# Mutating a minibinder against a DUF4189 protein

The target is a DUF4189 domain-containing protein from Lysobacter enzymogenes.

Target sequence: MRSQSIALLLATLLMPGAALSCPQGTVPQQGVGWQGCAPVPGTAPTSSPHAKAREVWEDRWGAIALNRSNISAGFGSASGLRRKKQAESAALKDCRSKGIEQCQVEFIYYSQCAVIVWGDRTSNITGASSIEHARDIGMEKCEQTKDTNCEVLFSQCSYPERIQ

Starting binder: QEEYRRRRMTREEREEFYRRFRERYGKLGGEFLESLSDEQLNAFFNMVRYAASNGLPPDFYFSFSFEKDDDDQ

Folding the sequences together gives this model.
Amino acid sequence: MRSQSIALLLATLLMPGAALSCPQGTVPQQGVGWQGCAPVPGTAPTSSPHAKAREVWEDRWGAIALNRSNISAGFGSASGLRRKKQAESAALKDCRSKGIEQCQVEFIYYSQCAVIVWGDRTSNITGASSIEHARDIGMEKCEQTKDTNCEVLFSQCSYPERIQ
Amino acid sequence: QEEYRRRRMTREEREEFYRRFRERYGKLGGEFLESLSDEQLNAFFNMVRYAASNGLPPDFYFSFSFEKDDDDQ
Repeated sequence: MRSQSIALLLATLLMPGAALSCPQGTVPQQGVGWQGCAPVPGTAPTSSPHAKAREVWEDRWGAIALNRSNISAGFGSASGLRRKKQAESAALKDCRSKGIEQCQVEFIYYSQCAVIVWGDRTSNITGASSIEHARDIGMEKCEQTKDTNCEVLFSQCSYPERIQ
Repeated sequence: QEEYRRRRMTREEREEFYRRFRERYGKLGGEFLESLSDEQLNAFFNMVRYAASNGLPPDFYFSFSFEKDDDDQ
């Protein structure tokens, strides 16, 4: 796992500080509505070269649908589907099946995981390469708003599937 | 490596980056990019491109926060 960030080089404003424990080779970085660790130039020799192109991978898609005018009503979701529109349709159906009005697809993901953290006052959707990282970020964000009863309500990955 | 961060994105690169990012993250992804200044967008683009060029998994995160409805009186 490798992450990198460019926060110091931007020198922009926020002093994000040590709240983010970034792995070696990465630096903390954040902006409006996002935060994380981003890669910096590394000297790692080779991570995992698959010089053989015999493997064929297909993307798998996930989606989250909700009503942004009524976050408290909940959400619908889908993950691991072969096509983007299939995932969107499934998330909308799931959203509507829960009685939520004006459902719209708001978040789509592939080759990553999505986590929804739910608190008494806030909710967040976090996308990351692993559930553990997405969960940690989402929980921390919920707690930083001084919310209460923060909990993970959704965590799924839509990684590619090997088909050959 | 530092010059990787300074490269200015072309108009075509910007449009394609927007399209791909919105495809990957949906409406929230598009709104995020629209909220960035030109300098922030250029820096973010170069960070993503650097990770891709080095075969590194992009281990960065996006978190989109919402306030639940206020509904009292």

Every structure and binding outcome here is a computational prediction, and none has been measured.

Step 1. Problem: The starting binder is our first parent, the design to beat. Its strand residue Tyr61 rests against the target's Gln35, Gly36, Ala128 and Ile137. Will leucine in place of Tyr61 strengthen predicted binding?

Solution: No, predicted binding weakens, and the parent stays. Leu61 touches Ala128 and forms a backbone hydrogen bond with Gln35, but loses Gly36 and Ile137. The binder also repositions, so the cost may not be purely local.

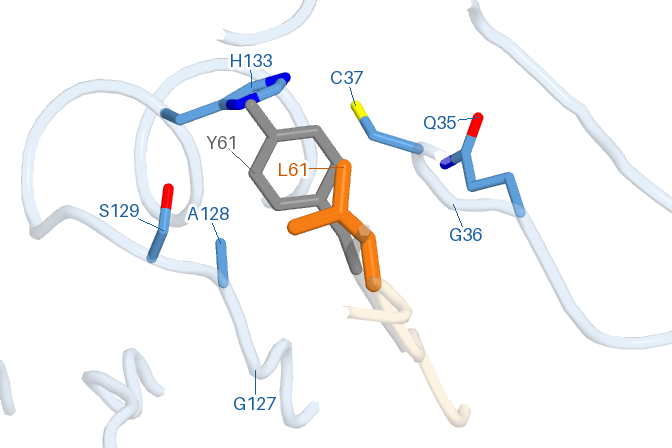
Leucine in place of Tyr61 near the target's Gln35 and Ala128, with the old side chain gray, the new one orange and target residues blue. Here and below, any dashes link polar atoms that lie close in one sampled model; some don't hold up in repeat predictions, and the text doesn't count them.

Step 2. Problem: The binder's loop residue Gly26 just grazes the target's Glu106 and Ile108. Does tyrosine in place of Gly26 affect modelled binding?

Solution: It seems to: modelled binding weakens sharply, and the mutation is dropped. The binder can no longer be placed reliably. This turn may need glycine's small size or its unusual backbone freedom.

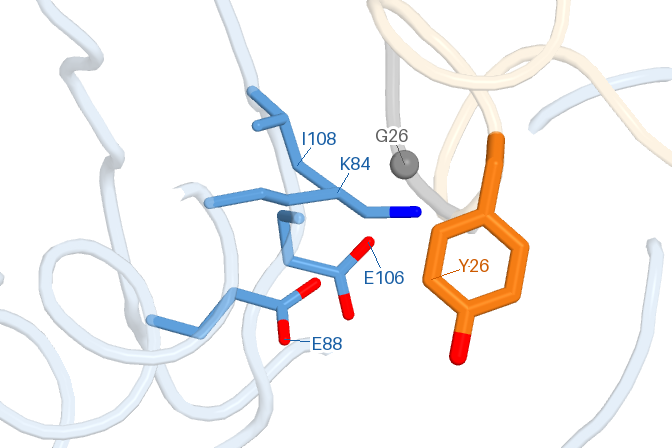
Tyrosine in place of Gly26, with the target's Glu106 and Ile108.

Step 3. Problem: On the binder's strand, Phe64 leans on the target's Phe107 and pairs its backbone with Ile125. What is the expected outcome of alanine in place of Phe64?

Solution: Probably unchanged binding, so the parent stays. The backbone pairing survives. As the binder resettles, its Phe62 reaches the target's Phe107 and its Leu28 reaches Ile125, which may compensate for the missing ring.

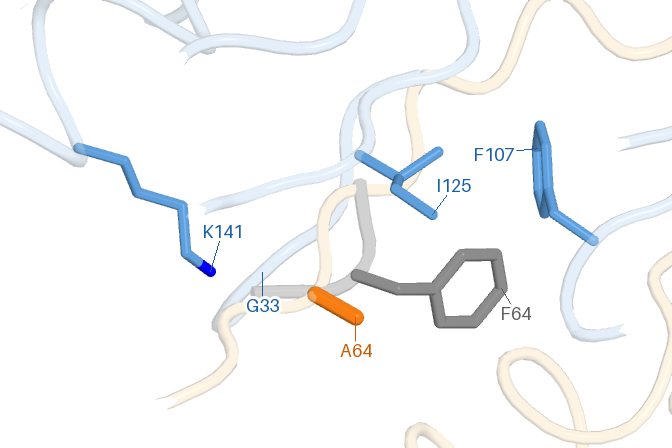
Alanine in place of Phe64, with the target's Phe107 and Ile125.

Step 4. Problem: The binder's Phe62, on the same strand, makes a backbone hydrogen bond with the target's Gly127. Is the binder predicted to bind better with leucine in place of Phe62?

Solution: Yes, far better in the prediction, and this becomes the parent. Leu62 makes the same bond, so the contacts don't explain the gain. Perhaps a smaller, more flexible hydrophobic side chain lets the strand sit more comfortably.

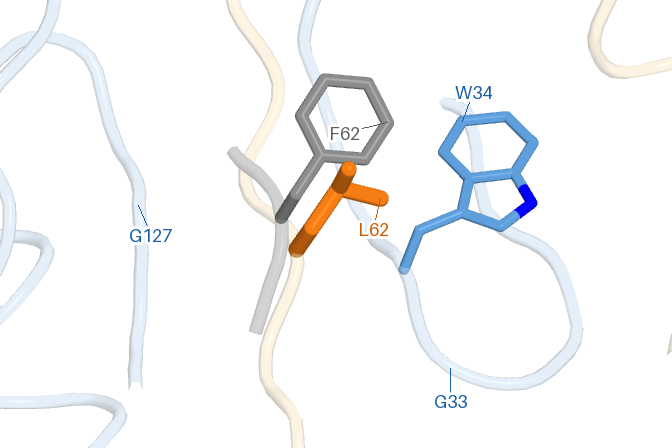
Leucine in place of Phe62, with the target's Gly33, Trp34 and Gly127.

Step 5. Problem: Suppose the parent acquires arginine in place of Lys27 and leucine in place of Phe64. Lys27, in the second helix, hydrogen-bonds to the target's Gln104 and the backbone of Glu106, while Phe64 meets Phe107 and Ile125. Which way would predicted binding move?

Solution: Downward, most likely, and a long way, so neither is kept. Leu64 preserves the old contacts, but the binder shifts. Arg27 loses its bonds and ends up near the target's like-charged Arg68, and the binder's Leu28 leaves Glu106 and Phe107. Losing this grip is a plausible cause, though either mutation could have triggered it.

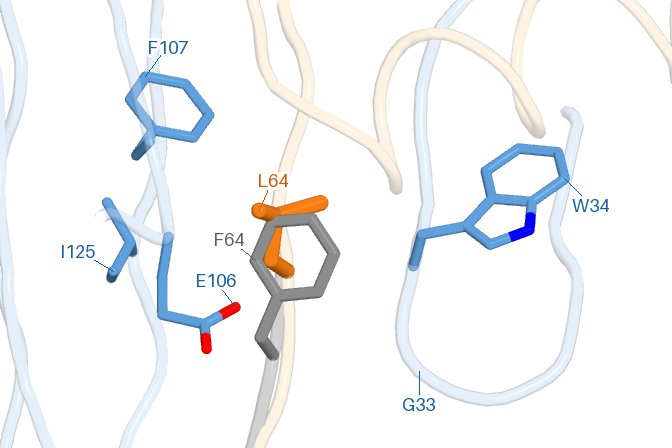
Leucine in place of Phe64, with the target's Glu106, Phe107 and Ile125.

Step 6. Problem: Glu3, in the binder's opening loop, has no lasting contact with the target. With proline in place of Glu3, is predicted binding stronger or weaker?

Solution: Neither; it is predicted to be about equal, and the parent stays. Pro3 touches the target's Gly42, apparently too peripheral a contact to matter.

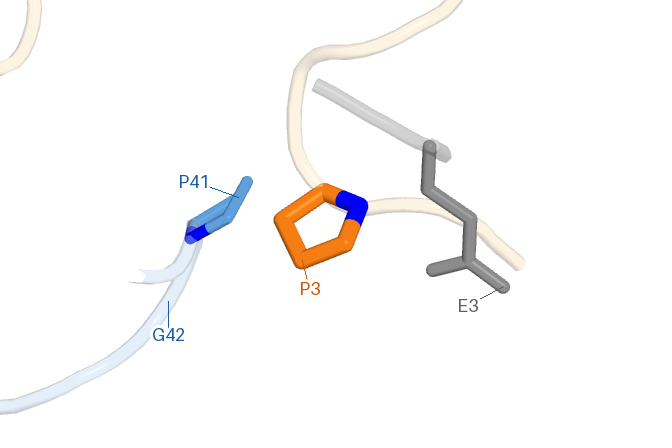
Proline in place of Glu3 near the target's Pro41 and Gly42, with the old binder laid onto the new pose.

Step 7. Problem: Phe44, in the binder's third helix, lies against the target's Trp34, and the backbone of its strand residue Phe60 hydrogen-bonds to Gln112. Will tyrosine in place of Phe44, together with alanine in place of Phe60, tighten modelled binding?

Solution: No, modelled binding is much weaker, and both are discarded. Neither new residue holds a stable contact, and the binder's Asp59 loses its bonds to the target's Cys37 and Ser129. An added hydroxyl could upset a hydrophobic fit and a deleted ring could loosen the strand, but this step cannot separate the two.

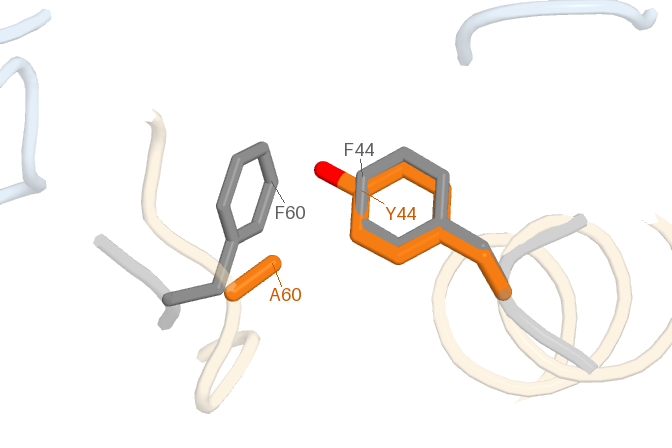
Tyrosine in place of Phe44 and alanine in place of Phe60, with the old binder laid onto the new pose and no target residue near enough to draw.

Step 8. Problem: The binder's strand residue Phe66 nestles against the target's Ile71 and Ile125 and pairs its backbone with Ser123. Does tyrosine in place of Phe66 affect predicted binding?

Solution: It seems to: predicted binding falls steeply, so Phe66 stays. Tyr66 keeps those contacts, touches the target's Arg68 and even hydrogen-bonds to Glu106. However, the binder's Lys27 stops resting on Glu106, and its Phe60 lets go of Gln112. The new bond may not repay the cost of burying a hydroxyl and disturbing other contacts.

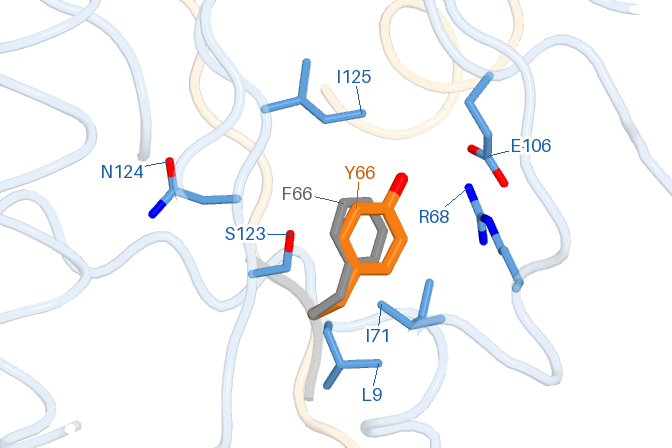
Tyrosine in place of Phe66, with the target's Arg68, Ile71, Glu106 and Ile125.

Step 9. Problem: The binder's Phe44 sets its ring against the target's Trp34. What is the expected outcome of glutamine in place of Phe44?

Solution: Probably greatly diminished binding, and the parent stays. Gln44 leaves Trp34 and only brushes the target's Gln29, while the binder's Asp59 again loses its bonds. Together with step 7, this suggests that position 44 prefers a wholly nonpolar side chain.

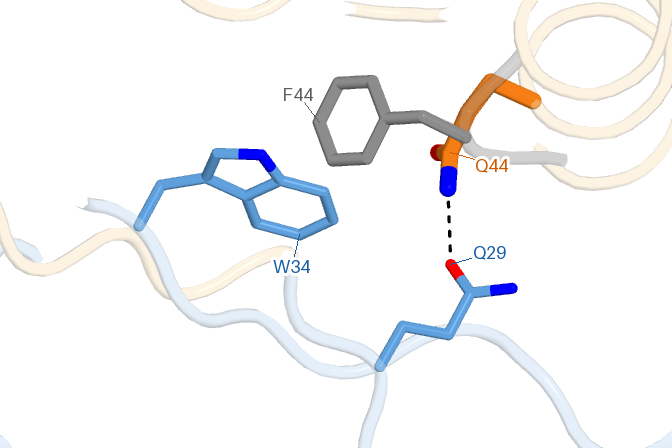
Glutamine in place of Phe44, with the target's Gln29 and Trp34.

Step 10. Problem: Tyr25, in the binder's first helix, shares a backbone hydrogen bond with the target's Ile108, and Ala43, in the third helix, has no consistent contact. Is the binder predicted to bind better with histidine in place of Tyr25 and isoleucine in place of Ala43?

Solution: Yes, predicted binding is better, and both pass into the new parent. His25 keeps the bond and adds contact with the target's Tyr110, while Ile43 reaches Trp34. A few contacts with the target's Cys37, Pro39 and Pro41 disappear. Either new contact with an aromatic ring could explain the gain.

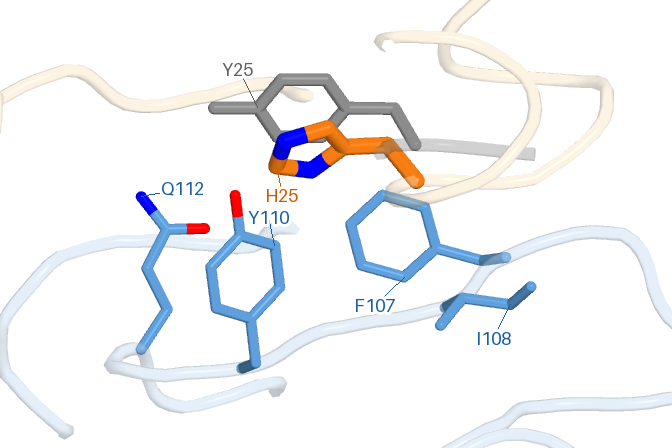
Histidine in place of Tyr25, with the target's Ile108 and Tyr110.

Step 11. Problem: Asp59, in the loop before the binder's strand, hydrogen-bonds to the target's Ser129. If the parent acquires leucine in place of Asp59, which way would modelled binding move?

Solution: Upward, most likely, making this the parent. Leu59 gives up Ser129, settles against the target's Pro23 and Cys37, and pairs its backbone with Cys37. The binder shifts, bringing its Tyr50, Leu56 and Pro58 to the target's Gln24, Pro23 and Tyr110, respectively, although its Ile43 leaves Trp34 and its Leu28 leaves Phe107. Covering a nonpolar patch seems worth more than aspartate's hydrogen bond.

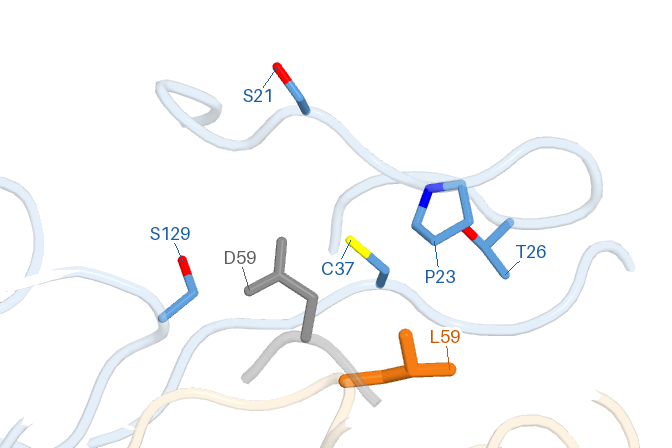
Leucine in place of Asp59, with the target's Pro23, Cys37 and Ser129.

Step 12. Problem: The binder's strand residue Glu67 skims the target's Ile71, Arg121 and Thr122. With valine in place of Glu67, is predicted binding stronger or weaker?

Solution: Neither; the prediction is about equal, and Glu67 stays. Valine generally suits strands, but here it only grazes Ile71 and Arg121, so it probably has little to add.

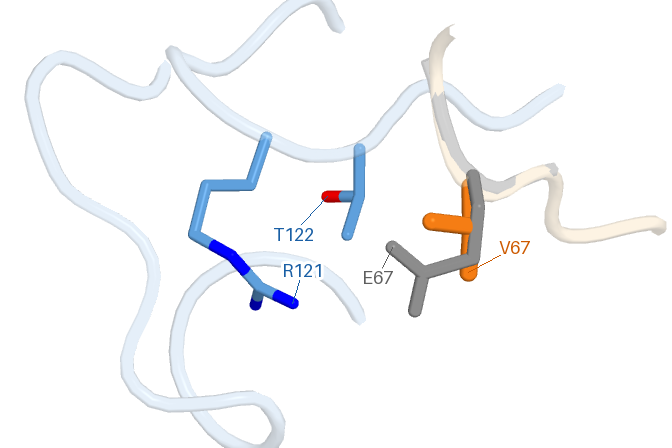
Valine in place of Glu67, with the target's Arg121 and Thr122.

Step 13. Problem: The binder's Glu3 has no regular partner, whereas its Tyr61 now touches the target's Gln35, Ala128, Ser129, His133 and Ile137, hydrogen-bonding to Ser129 and the Gln35 backbone. Will proline in place of Glu3 plus serine in place of Tyr61 strengthen predicted binding?

Solution: No, predicted binding is about as strong, and neither is kept. Ser61 retains only Ala128 and the backbone bond. Pro3 meets the target's Gly42, and the binder's Tyr4 and Gly55 bond to Thr43 and Ser48. These gains might offset the losses, or the ring may be dispensable.

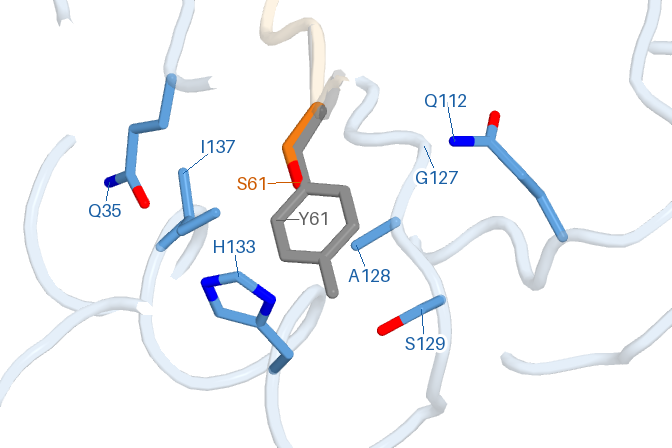
Serine in place of Tyr61, with the target's Gln35, Ala128, Ser129, His133 and Ile137.

Step 14. Problem: The binder's Phe64 still rests on the target's Phe107 and pairs with the Ile125 backbone. Does isoleucine in place of Phe64 affect computed binding?

Solution: It seems to: computed binding weakens greatly, so Phe64 stays. Ile64 keeps both contacts and also presses against Ile125, but the binder moves, and its His25 and Lys27 lose their bonds to the target's Ile108, Gln104 and Glu106. Alanine was tolerated in an earlier parent, so branched shape may be the trouble, which would also fit the leucine in step 5.

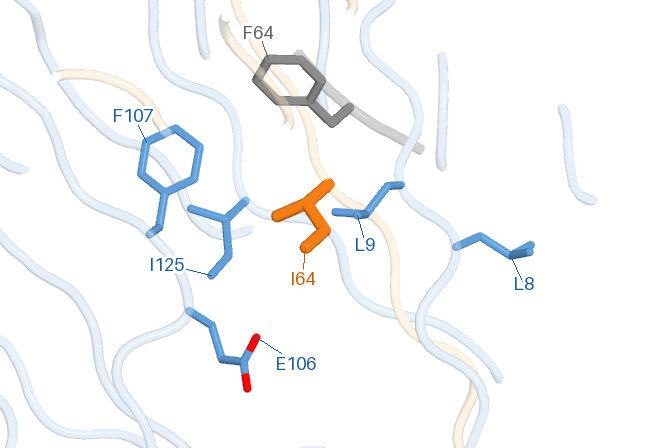
Isoleucine in place of Phe64 near the target's Phe107 and Ile125, with the old binder laid onto the new pose.

Step 15. Problem: The binder's Lys27 holds the target's Gln104 and Glu106, while its Glu3 remains unengaged. What is the expected outcome of proline in place of Glu3 with arginine in place of Lys27?

Solution: Probably unchanged binding, and the parent stays. Pro3 again meets the target's Gly42. Arg27 keeps lysine's bonds and adds a salt bridge to Glu106, for no apparent benefit. Arginine can evidently fit, which points suspicion for step 5 toward Leu64, although the parents differ.

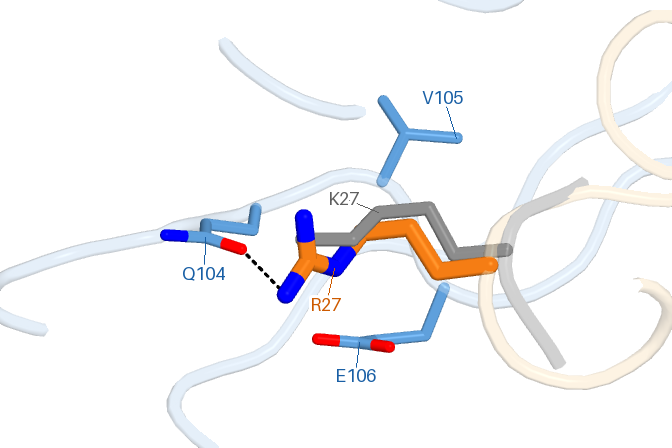
Arginine in place of Lys27, with the target's Gln104, Val105 and Glu106.

Step 16. Problem: Ser53, in the binder's third helix, has no persistent target contact. Is the binder predicted to bind better with glutamate in place of Ser53?

Solution: No, the prediction is about the same, so Ser53 stays. Glu53 finds no partner either, and its charge probably just faces water.

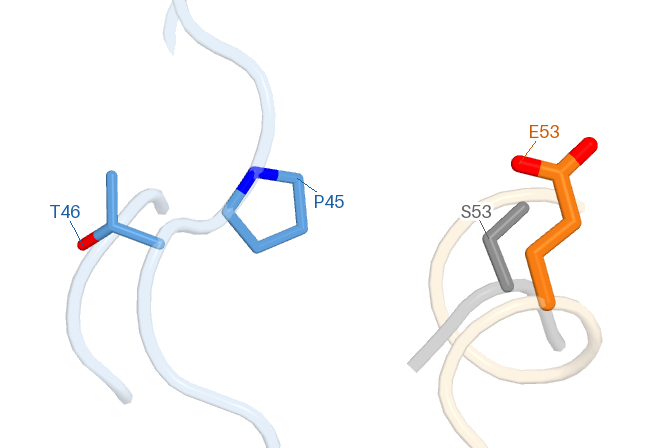
Glutamate in place of Ser53, with the target's Pro45 and Thr46.

Step 17. Problem: The binder's Tyr61 spans the target's Gln35, Ala128, Ser129, His133 and Ile137. If the parent acquires only serine in place of Tyr61, which way would predicted binding move?

Solution: Probably nowhere; the prediction stays flat and Tyr61 remains. Ser61 keeps Ala128 and the Gln35 backbone bond, so the ring looks dispensable in this parent even without Pro3. The contacts don't explain why leucine did worse in step 1, though that was a different parent.

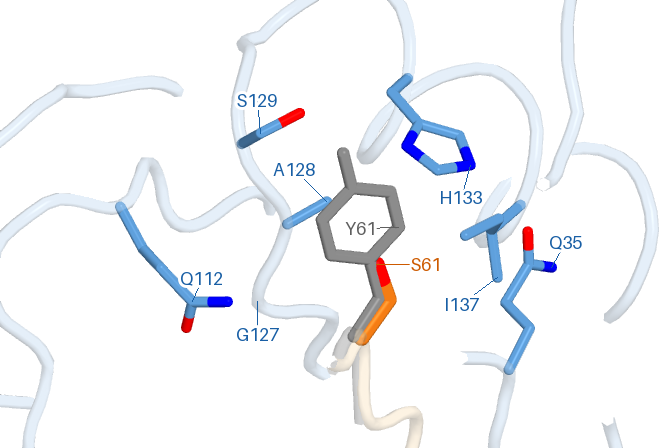
Serine alone in place of Tyr61, with the target's Gln35, Ala128, Ser129, His133 and Ile137.

Step 18. Problem: Arg5, in the binder's opening loop, makes no sustained contact with the target. With methionine in place of Arg5, is modelled binding stronger or weaker?

Solution: Neither; modelled binding is about equal, and the parent stays. Met5 touches the target's Pro39, but a contact from a presumably mobile tail may be worth little.

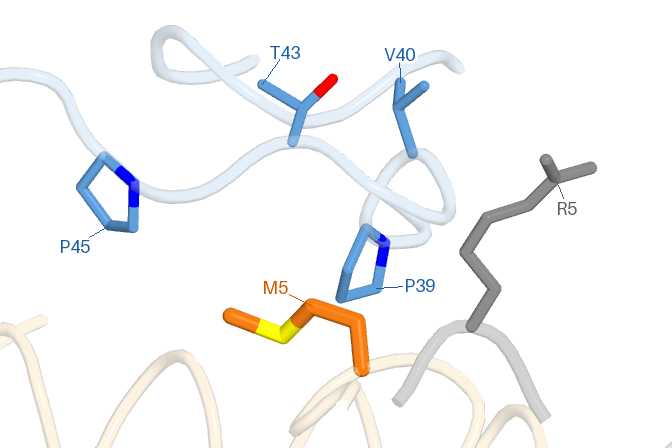
Methionine in place of Arg5 near the target's Pro39, with the old binder laid onto the new pose.

The best design is the parent from step 11, carrying His25, Ile43, Leu59 and Leu62. It is predicted to bind far better than the starting binder, with a confidently modelled interface.

Final binder: QEEYRRRRMTREEREEFYRRFRERHGKLGGEFLESLSDEQLNIFFNMVRYAASNGLPPLFYLSFSFEKDDDDQ

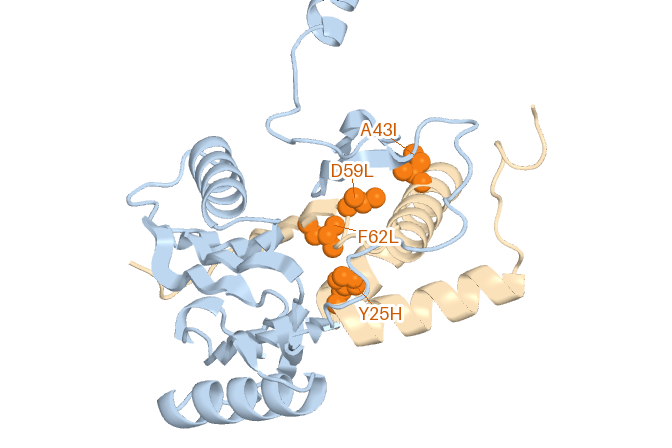
The whole final complex, with the target pale blue, the binder pale orange and the side chains that differ from the start as orange spheres.

So what does this target want? The predictions favor a binder strand whose backbone pairs with the target's Ser123, Ile125 and Gly127 on one side and Gly33 and Gln35 on the other. They also favor a second anchor, where binder residues 25, 27 and 28 bond to the backbone of the target's Glu106 and Ile108.

For binder side chains, they favor leucine over phenylalanine at 62, a hydrophobic residue at 59 against the target's Pro23 and Cys37, and phenylalanine at both 44 and 66, facing Trp34 and the Ile71 and Ile125 patch respectively. Position 64 is safest as phenylalanine, though alanine was tolerated, and 27 accepts lysine or arginine. His25 and Ile43 are favored as a pair, with their separate contributions unknown.

The predictions argue against a bulky residue at 26, polar groups at 44 and 66, isoleucine and possibly leucine at 64, and leucine at 61, where tyrosine or serine serves. The mutations tried at 3, 5, 53 and 67 make little predicted difference. An added contact appears to help only if the binder's main anchors stay seated.